Engineer: The target is a type II toxin-antitoxin system RelE/ParE family toxin from Mucilaginibacter: MSFEFRTIPNFDRELKKLAKKYPSIKQDVSELAKSLIENPFQGESLSKNCFKVRMKITSKMAGKSGGSRVITCVKVLKERITLVSIYDKSDMENISDNFLDQVLADNGLIYTSL

The starting nanobody, numbered sequentially along its chain, is: QVQLQESGGGLVQAGGSLRLSCAASGTGSSIDEVGWYRQAPGKQREWVAGILPGDIIIYADFVKGRFTISRDNAKNTVFLQMNSLKPEDTAVYYCNRGVSFNGNGSGPWGKGTQVTVSS

Here is the predicted structure of the unmutated complex.
Amino acid sequence: MSFEFRTIPNFDRELKKLAKKYPSIKQDVSELAKSLIENPFQGESLSKNCFKVRMKITSKMAGKSGGSRVITCVKVLKERITLVSIYDKSDMENISDNFLDQVLADNGLIYTSL
Amino acid sequence: QVQLQESGGGLVQAGGSLRLSCAASGTGSSIDEVGWYRQAPGKQREWVAGILPGDIIIYADFVKGRFTISRDNAKNTVFLQMNSLKPEDTAVYYCNRGVSFNGNGSGPWGKGTQVTVSS
């Protein structure tokens, strides 16, 4: 079984903002995406088939707090991994449930079951 | 209906280079998500490289830095620059919408472009 990768406009906007700050971040996300192919369910499970995945920001200085968090939505029956959100841990500890729900709804990613 | 047309294949000696093109046309054309695939005779089609929105780029392990995928939105075209070619790279190369790691793509397949690498 193979998965397709997608991004959504929210992720794209957030990535663009981070790319201005961290030159490595597109390459870092590309490496994470490769890892997600091999393990689609990695990271901390959230509600609604979403996962919070830790990702280092290579261009962030050593010794600075954390890297980034990438929120994925994995739709097993559709064989799809969607990158939903990305944020710098120093800017935000956790994505709010209300924000996540809105982003999922706006992109047709809400499930009532698997 | 989106149509993707592959071009740029040919015969090249080992160690050589080729640049493949994937040009999109038709109503609702989009190169936001495009994968390159290849199929050698008697083998299953396999994924080579992919590009997603935000220029997220992923390569198959066998590429090992030899190929570079890129996108030119003004030309509505995705490219695959292939360097240091080996006889094992001989195949018909296809582009398709979506990035699917077992080679299945998400749109109709074109005719492909033949790449032949002689030893």
């Amino acid at each position: 079984m193979s998965f397709e990768f997608r991004t959504i406009p929210n992720f794209d906007r957030e990535l663009k903002k981070l790319a201005k700050k961290y030159p490595s971040i597109k390459q870092d996300v590309s490496e994470l995406a490769k890892s997600l192919i091999e393990n689609p369910f990695q990271g901390e499970s959230l509600s609604k088939n979403c996962f919070k995945v830790r990702m280092k920001i290579t261009s962030k200085m050593a010794g600075k707090s954390g890297g980034s968090r990438v929120i994925t939505c994995v739709k097993v029956l559709k064989e799809r991994i969607t990158l939903v959100s990305i944020y710098d841990k120093s800017d935000m500890e956790n994505i709010s449930d209300n924000f996540l729900d809105q982003v999922l709804a706006d992109n047709g990613l809400i499930y009532t079951s698997l | 209906q989106v149509q993707l047309q592959e071009s740029g294949g040919g015969l090249v000696q080992a160690g050589g280079s080729l640049r493949l093109s994937c040009a999109a046309s038709g109503t609702g054309s989009s190169i936001d998500e495009v994968g390159w695939y290849r199929q050698a005779p008697g083998k299953q089609r396999e994924w080579v490289a992919g590009i997603l929105p935000g220029d997220i780029i992923i390569y198959a392990d066998f590429v090992k830095g030899r190929f570079t995928i890129s996108r030119d939105n003004a030309k509505n075209t995705v490219f695959l620059q292939m360097n240091s070619l080996k006889p094992e790279d001989t195949a018909v190369y296809y582009c398709n919408r979506g990035v699917s790691f077992n080679g299945n793509g998400s749109g109709p397949w074109g005719k492909g472009t033949q790449v032949t690498v002689s030893s």

Analyst: All structures and binding effects here are computed predictions, not measurements.

Engineer: What happens with G54→K in CDR2 and S106→A in CDR3?

Analyst: G54 only grazes the target's D12, L15 and K26, and S106 grazes its E4. Predicted affinity falls, so the starting design remains the parent. The mutant has no reliable pose. Lysine may be too bulky where glycine sits, but the swaps cannot be judged separately.

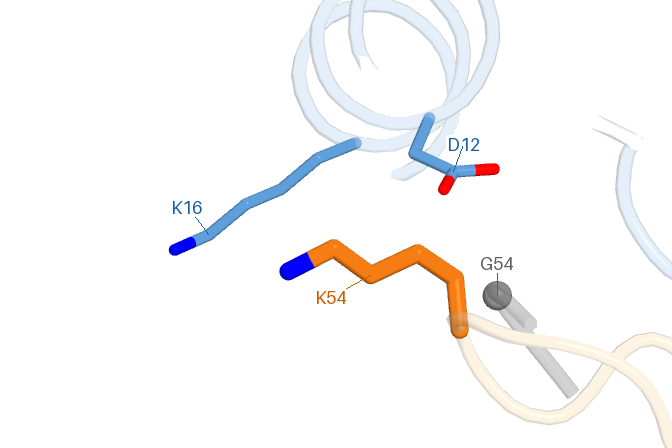
G54→K near target D12 and K16, with the old side chain gray, the new one orange and target residues blue. These views use one predicted model apiece and draw its polar contacts as dashes; the text counts only contacts that most of the models share.

Engineer: And L52→P with G54→V, both in CDR2?

Analyst: L52 rests against target F5, while G54 makes only glancing contacts. This mutant is predicted to bind more weakly, and its placement is uncertain. Proline could disturb the F5 contact, or valine could strain a turn that suits glycine.

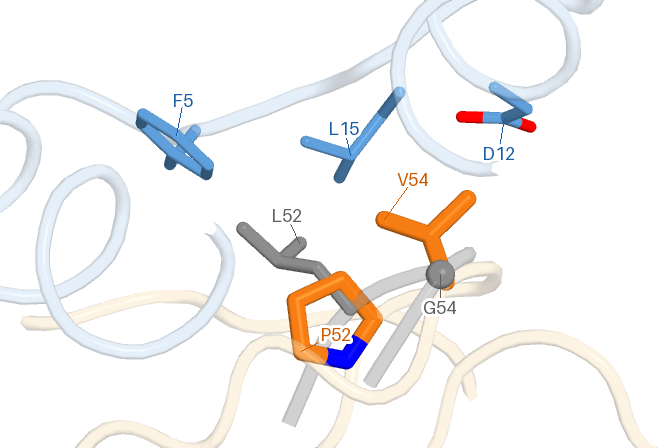
L52→P and G54→V with target F5, D12 and L15.

Engineer: What about S100→G in CDR3?

Analyst: S100 brushes the target's S2, F3 and E4. Predicted affinity is about unchanged, and the parent stays. Glycine keeps a faint contact with F3, which suggests that the serine side chain contributes little here.

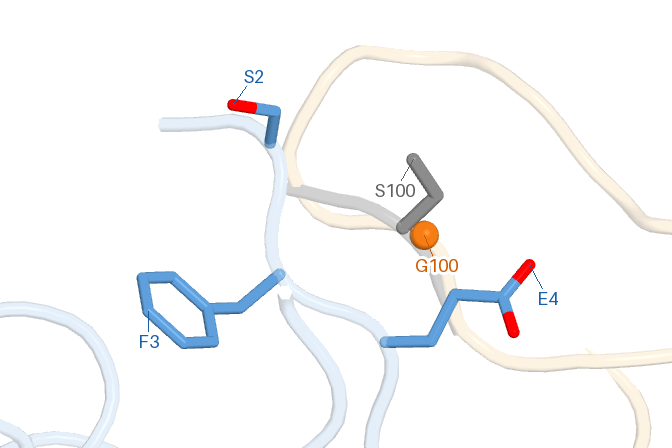
S100→G beside target S2, F3 and E4.

Engineer: How does E33→T in CDR1 fare with V99→K in CDR3?

Analyst: E33 lies against target R6, and V99 forms a backbone-to-backbone hydrogen bond with F5 on the same target strand. The pair is expected to reduce affinity. No dependable pose emerges. Valine favors an extended backbone, so lysine might loosen that pairing, though threonine could also be responsible.

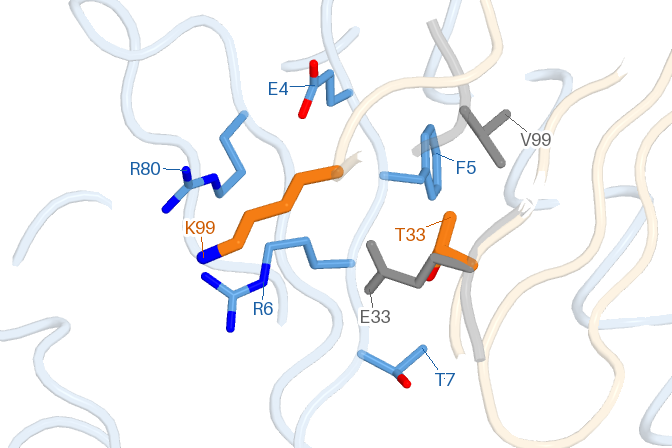
E33→T and V99→K laid onto the parent's pose, with target E4, F5, R6 and T7.

Engineer: What does E33→R do alone?

Analyst: It replaces the same glutamate beside target R6. Predicted affinity rises, and this mutant becomes the parent. Arginine still leans on R6 and adds a salt bridge to target E4. That attraction probably outweighs the cost of bringing two positive side chains together.

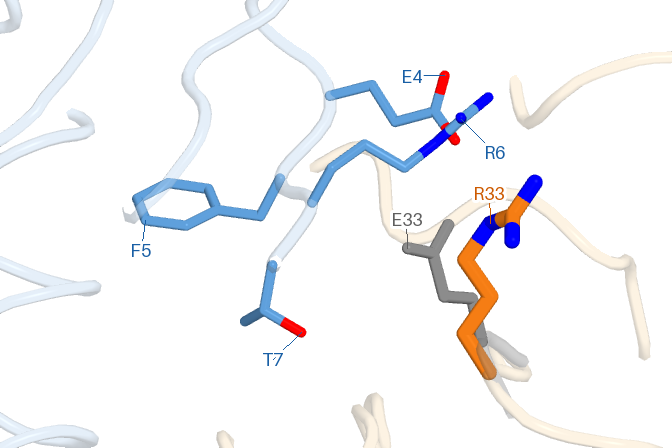
E33→R with target E4, F5, R6 and T7.

Engineer: From there, what about R33→N with I58→F in CDR2?

Analyst: R33 holds the E4 salt bridge, and I58 sits against A33 and K34 on a target helix. Predicted affinity falls sharply, with no trustworthy pose. Asparagine gives up the charge and phenylalanine may crowd the helix, so either could contribute.

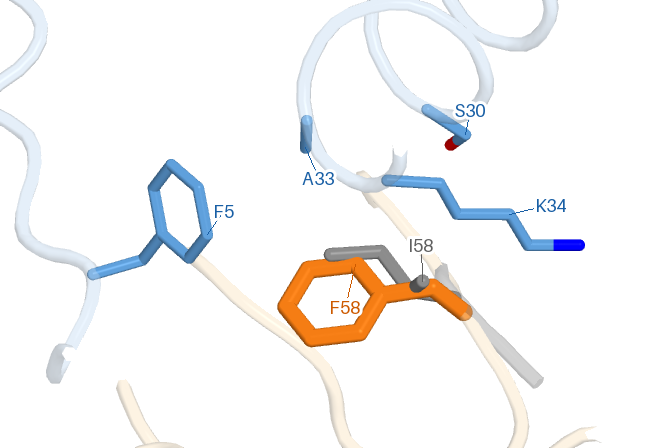
I58→F with target F5, S30, A33 and K34.

Engineer: How about I56→V in CDR2?

Analyst: I56 nestles among the target's F11, L15, V29 and S30. The mutant is predicted to bind more weakly and is set aside. Valine, one carbon smaller, retains only V29, so it probably underfills this largely hydrophobic patch.

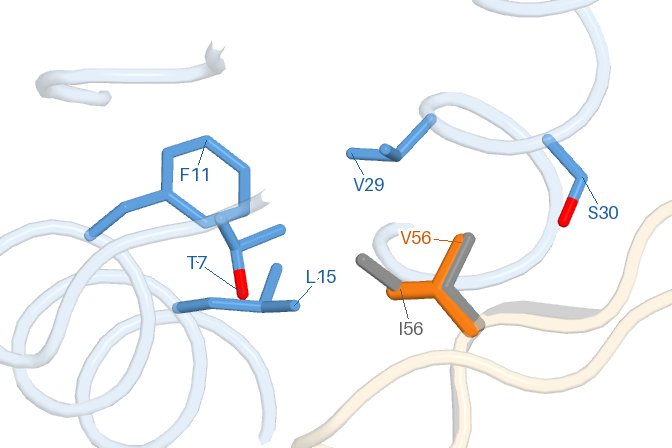
I56→V among target F11, L15, V29 and S30.

Engineer: And I58→T?

Analyst: I58 covers target A33 and K34. The swap is expected to reduce affinity greatly. The mutant cannot be placed with confidence, but threonine is smaller and more polar, suggesting that this helix face needs isoleucine's nonpolar surface.

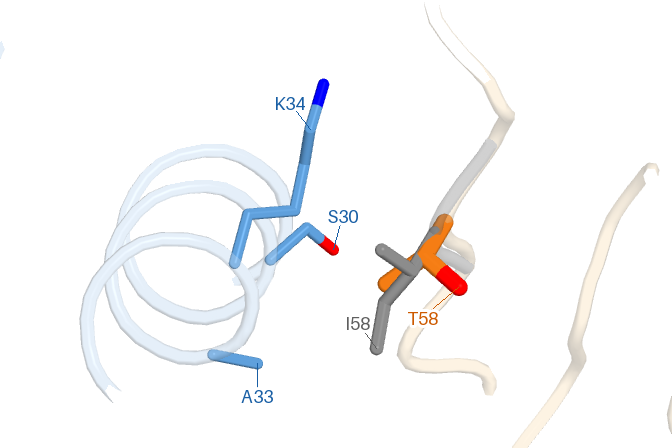
I58→T beside target S30, A33 and K34.

Engineer: What if I56→V comes with S106→R?

Analyst: I56 fills the hydrophobic patch, while S106 hardly reaches target E4. Predicted affinity rises, and both swaps enter the parent. V56 again contacts only V29, but R106 lies along E4, forms a salt bridge with it, and hydrogen bonds to the backbones of target S2 and E79. Elsewhere, R33 loses its E4 bridge, I58 its packing against target A33, and the binder's N102 its packing against S2. Since I56→V alone is unfavorable in the same parent, the gain most likely comes from arginine's reach and charge.

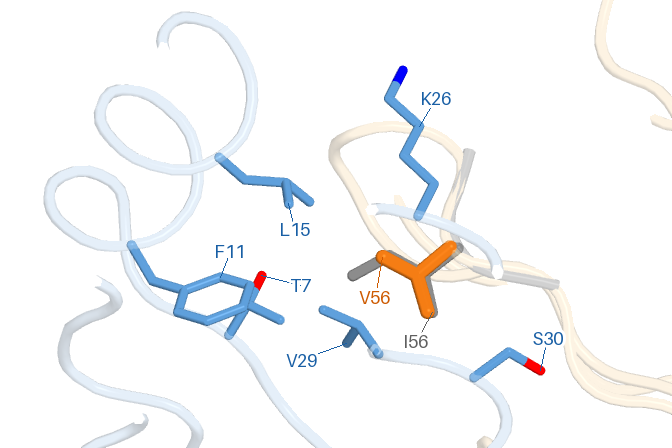
I56→V with target T7, F11, L15, K26, V29 and S30.

Engineer: What comes of R33→H with V56→F?

Analyst: R33 now rests on target R6, close to its like charge, and V56 touches target V29. Predicted affinity falls. Histidine stays against R6 and hydrogen bonds to it and to the target's T7 backbone, while phenylalanine reaches target F5, T7, L15, V29 and S30. Neighboring contacts shift: I58 trades S30 for F5, for example, and R106 loses its bond to S2. The added contacts do not explain the decline, though the rearrangement might.

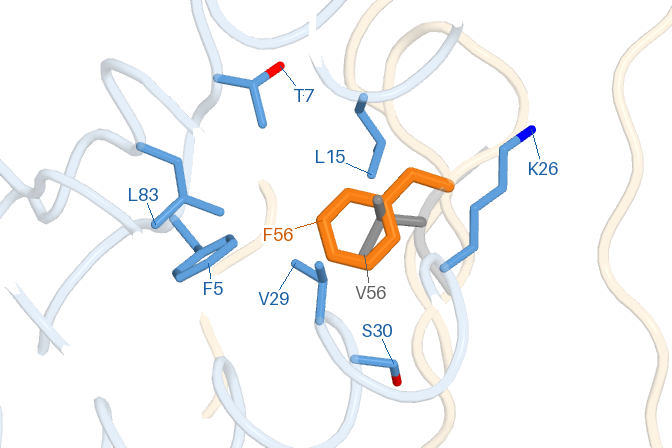
V56→F among target F5, T7, L15, V29 and S30.

Engineer: And V99→T with N102→M, both in CDR3?

Analyst: V99 pairs with the backbone of target F5, and N102 skims target S2. The mutant is predicted to bind far more weakly. It has no reliable pose, and threonine could in principle keep the backbone bond, so the cause is unclear.

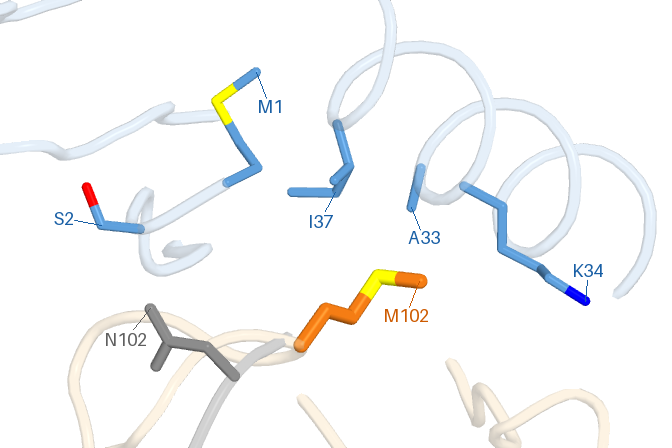
N102→M overlaid on the parent's pose, with target M1, S2, A33, K34 and I37.

Engineer: What about two aspartates, V56→D and I58→D?

Analyst: V56 meets target V29, and I58 meets S30 and K34 on the same helix. Predicted affinity falls steeply, and no convincing pose appears. Although K34 is positive, burying neighboring negative charges in place of nonpolar side chains is probably too costly.

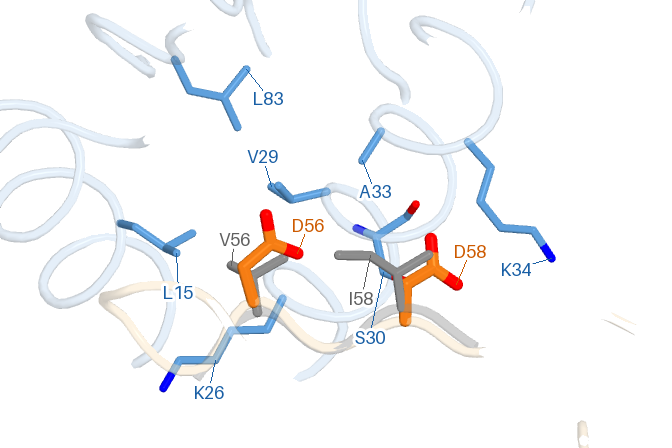
V56→D and I58→D laid onto the parent's pose, with target V29, S30, A33 and K34.

Engineer: How do R33→Y and P53→I fare?

Analyst: R33 lies against target R6, and P53 in CDR2 lightly touches target T7 and D12. Together they are expected to reduce affinity severely. The binding geometry is uncertain. Tyrosine may fit poorly, or losing proline may change the loop's shape.

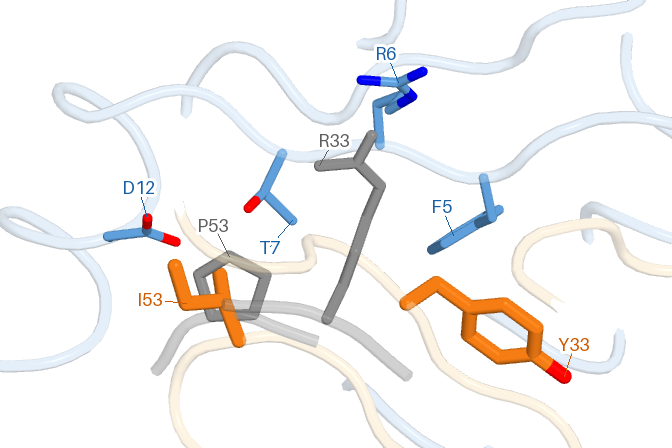
R33→Y and P53→I with target F5, R6, T7 and D12.

Engineer: And P53→G by itself?

Analyst: Proline has just those light contacts with T7 and D12. The mutant is predicted to bind much more weakly. Glycine grazes the same residues. G54 gains a backbone hydrogen bond to target D12 and N102 settles against target S2, but S100 loses its packing on target E4 and R106 its bond to S2. Proline's value plausibly lies in holding CDR2 in shape, which neither glycine nor isoleucine would reproduce.

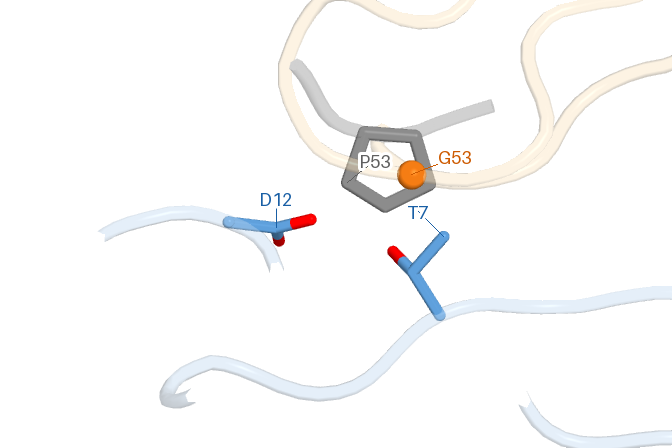
P53→G beside target T7 and D12.

Engineer: What happens with G54→Y and S100→N?

Analyst: In this parent, G54 makes a backbone hydrogen bond to target K26, and S100 rests on target E4. Predicted affinity falls a long way, leaving no credible pose. As with lysine and valine, position 54 may not accommodate a side chain, although it never changes alone.

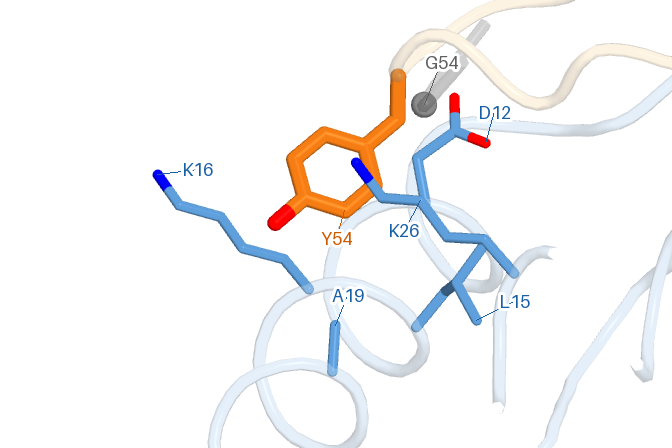
G54→Y with target D12, L15, K16, A19 and K26.

Engineer: What about F101→M with N102→D in CDR3?

Analyst: F101 lies among the target's F5, A33, K34 and I37, while N102 just reaches its S2. The pair is expected to enhance affinity, and both swaps are carried forward. Methionine keeps the same partners, and aspartate hydrogen bonds to S2. The flexible methionine may fit more comfortably, or the new bond may help, but neither swap is isolated.

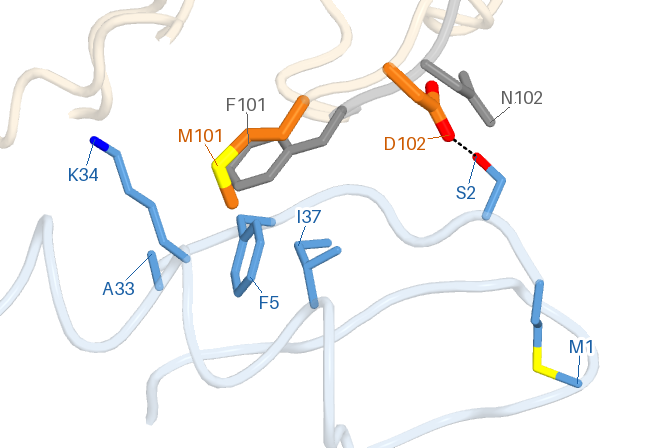
F101→M and N102→D with target S2, F5, A33, K34 and I37.

Engineer: And I58→D with S100→L?

Analyst: I58 presses against target S30 and K34, and S100 now brushes target F3, E4 and I37. This mutant is predicted to bind far more weakly, so the parent stands. Its pose is unresolved. The result fits a need for isoleucine's shape and nonpolar character at 58, though leucine at 100 may share the blame.

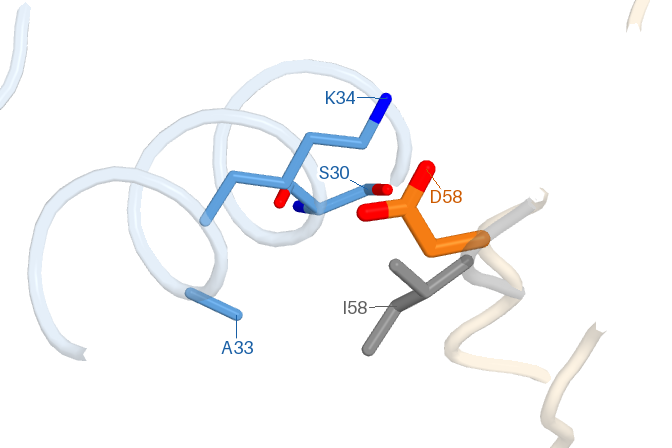
I58→D overlaid on the parent's pose, with target S30, A33 and K34.

Engineer: Which design is best overall?

Analyst: The one carrying E33→R, I56→V, F101→M, N102→D and S106→R. It has a confidently modelled interface and is predicted to bind far more tightly than the start: QVQLQESGGGLVQAGGSLRLSCAASGTGSSIDRVGWYRQAPGKQREWVAGILPGDVIIYADFVKGRFTISRDNAKNTVFLQMNSLKPEDTAVYYCNRGVSMDGNGRGPWGKGTQVTVSS

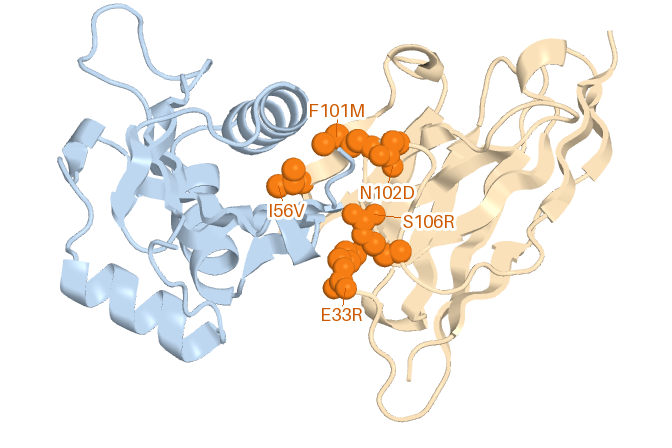
The whole final complex, with the target pale blue, the binder pale orange and side chains that differ from the start as orange spheres.

Engineer: What does this target want from a binder?

Analyst: The predictions favor a nonpolar center, with binder L52 on target F5 and T7, V56 on V29 and S30, I58 on S30 and K34, and M101 among F5, A33, K34 and I37. At 56, isoleucine does better than valine in the only direct comparison. Around this center, the backbones of binder G54, I57, Y59 and V99 hydrogen bond to target K26, S30, K34 and F5, respectively.

Among the polar contacts, they favor arginine at binder positions 33 and 106. Each arrives with a salt bridge to target E4, although in the final model R33 rests on target R6, and R106 lies against E4 while bridging to target E79. Binder D61, in the framework, pairs with target K34, and binder D102 and N104 hydrogen bond to target S2.

They argue most directly against polar threonine at 58 and flexible glycine in place of P53. With less certainty, because those swaps come in pairs, they also favor keeping G54 and V99 and avoiding aspartate or aromatic bulk at 56 and 58.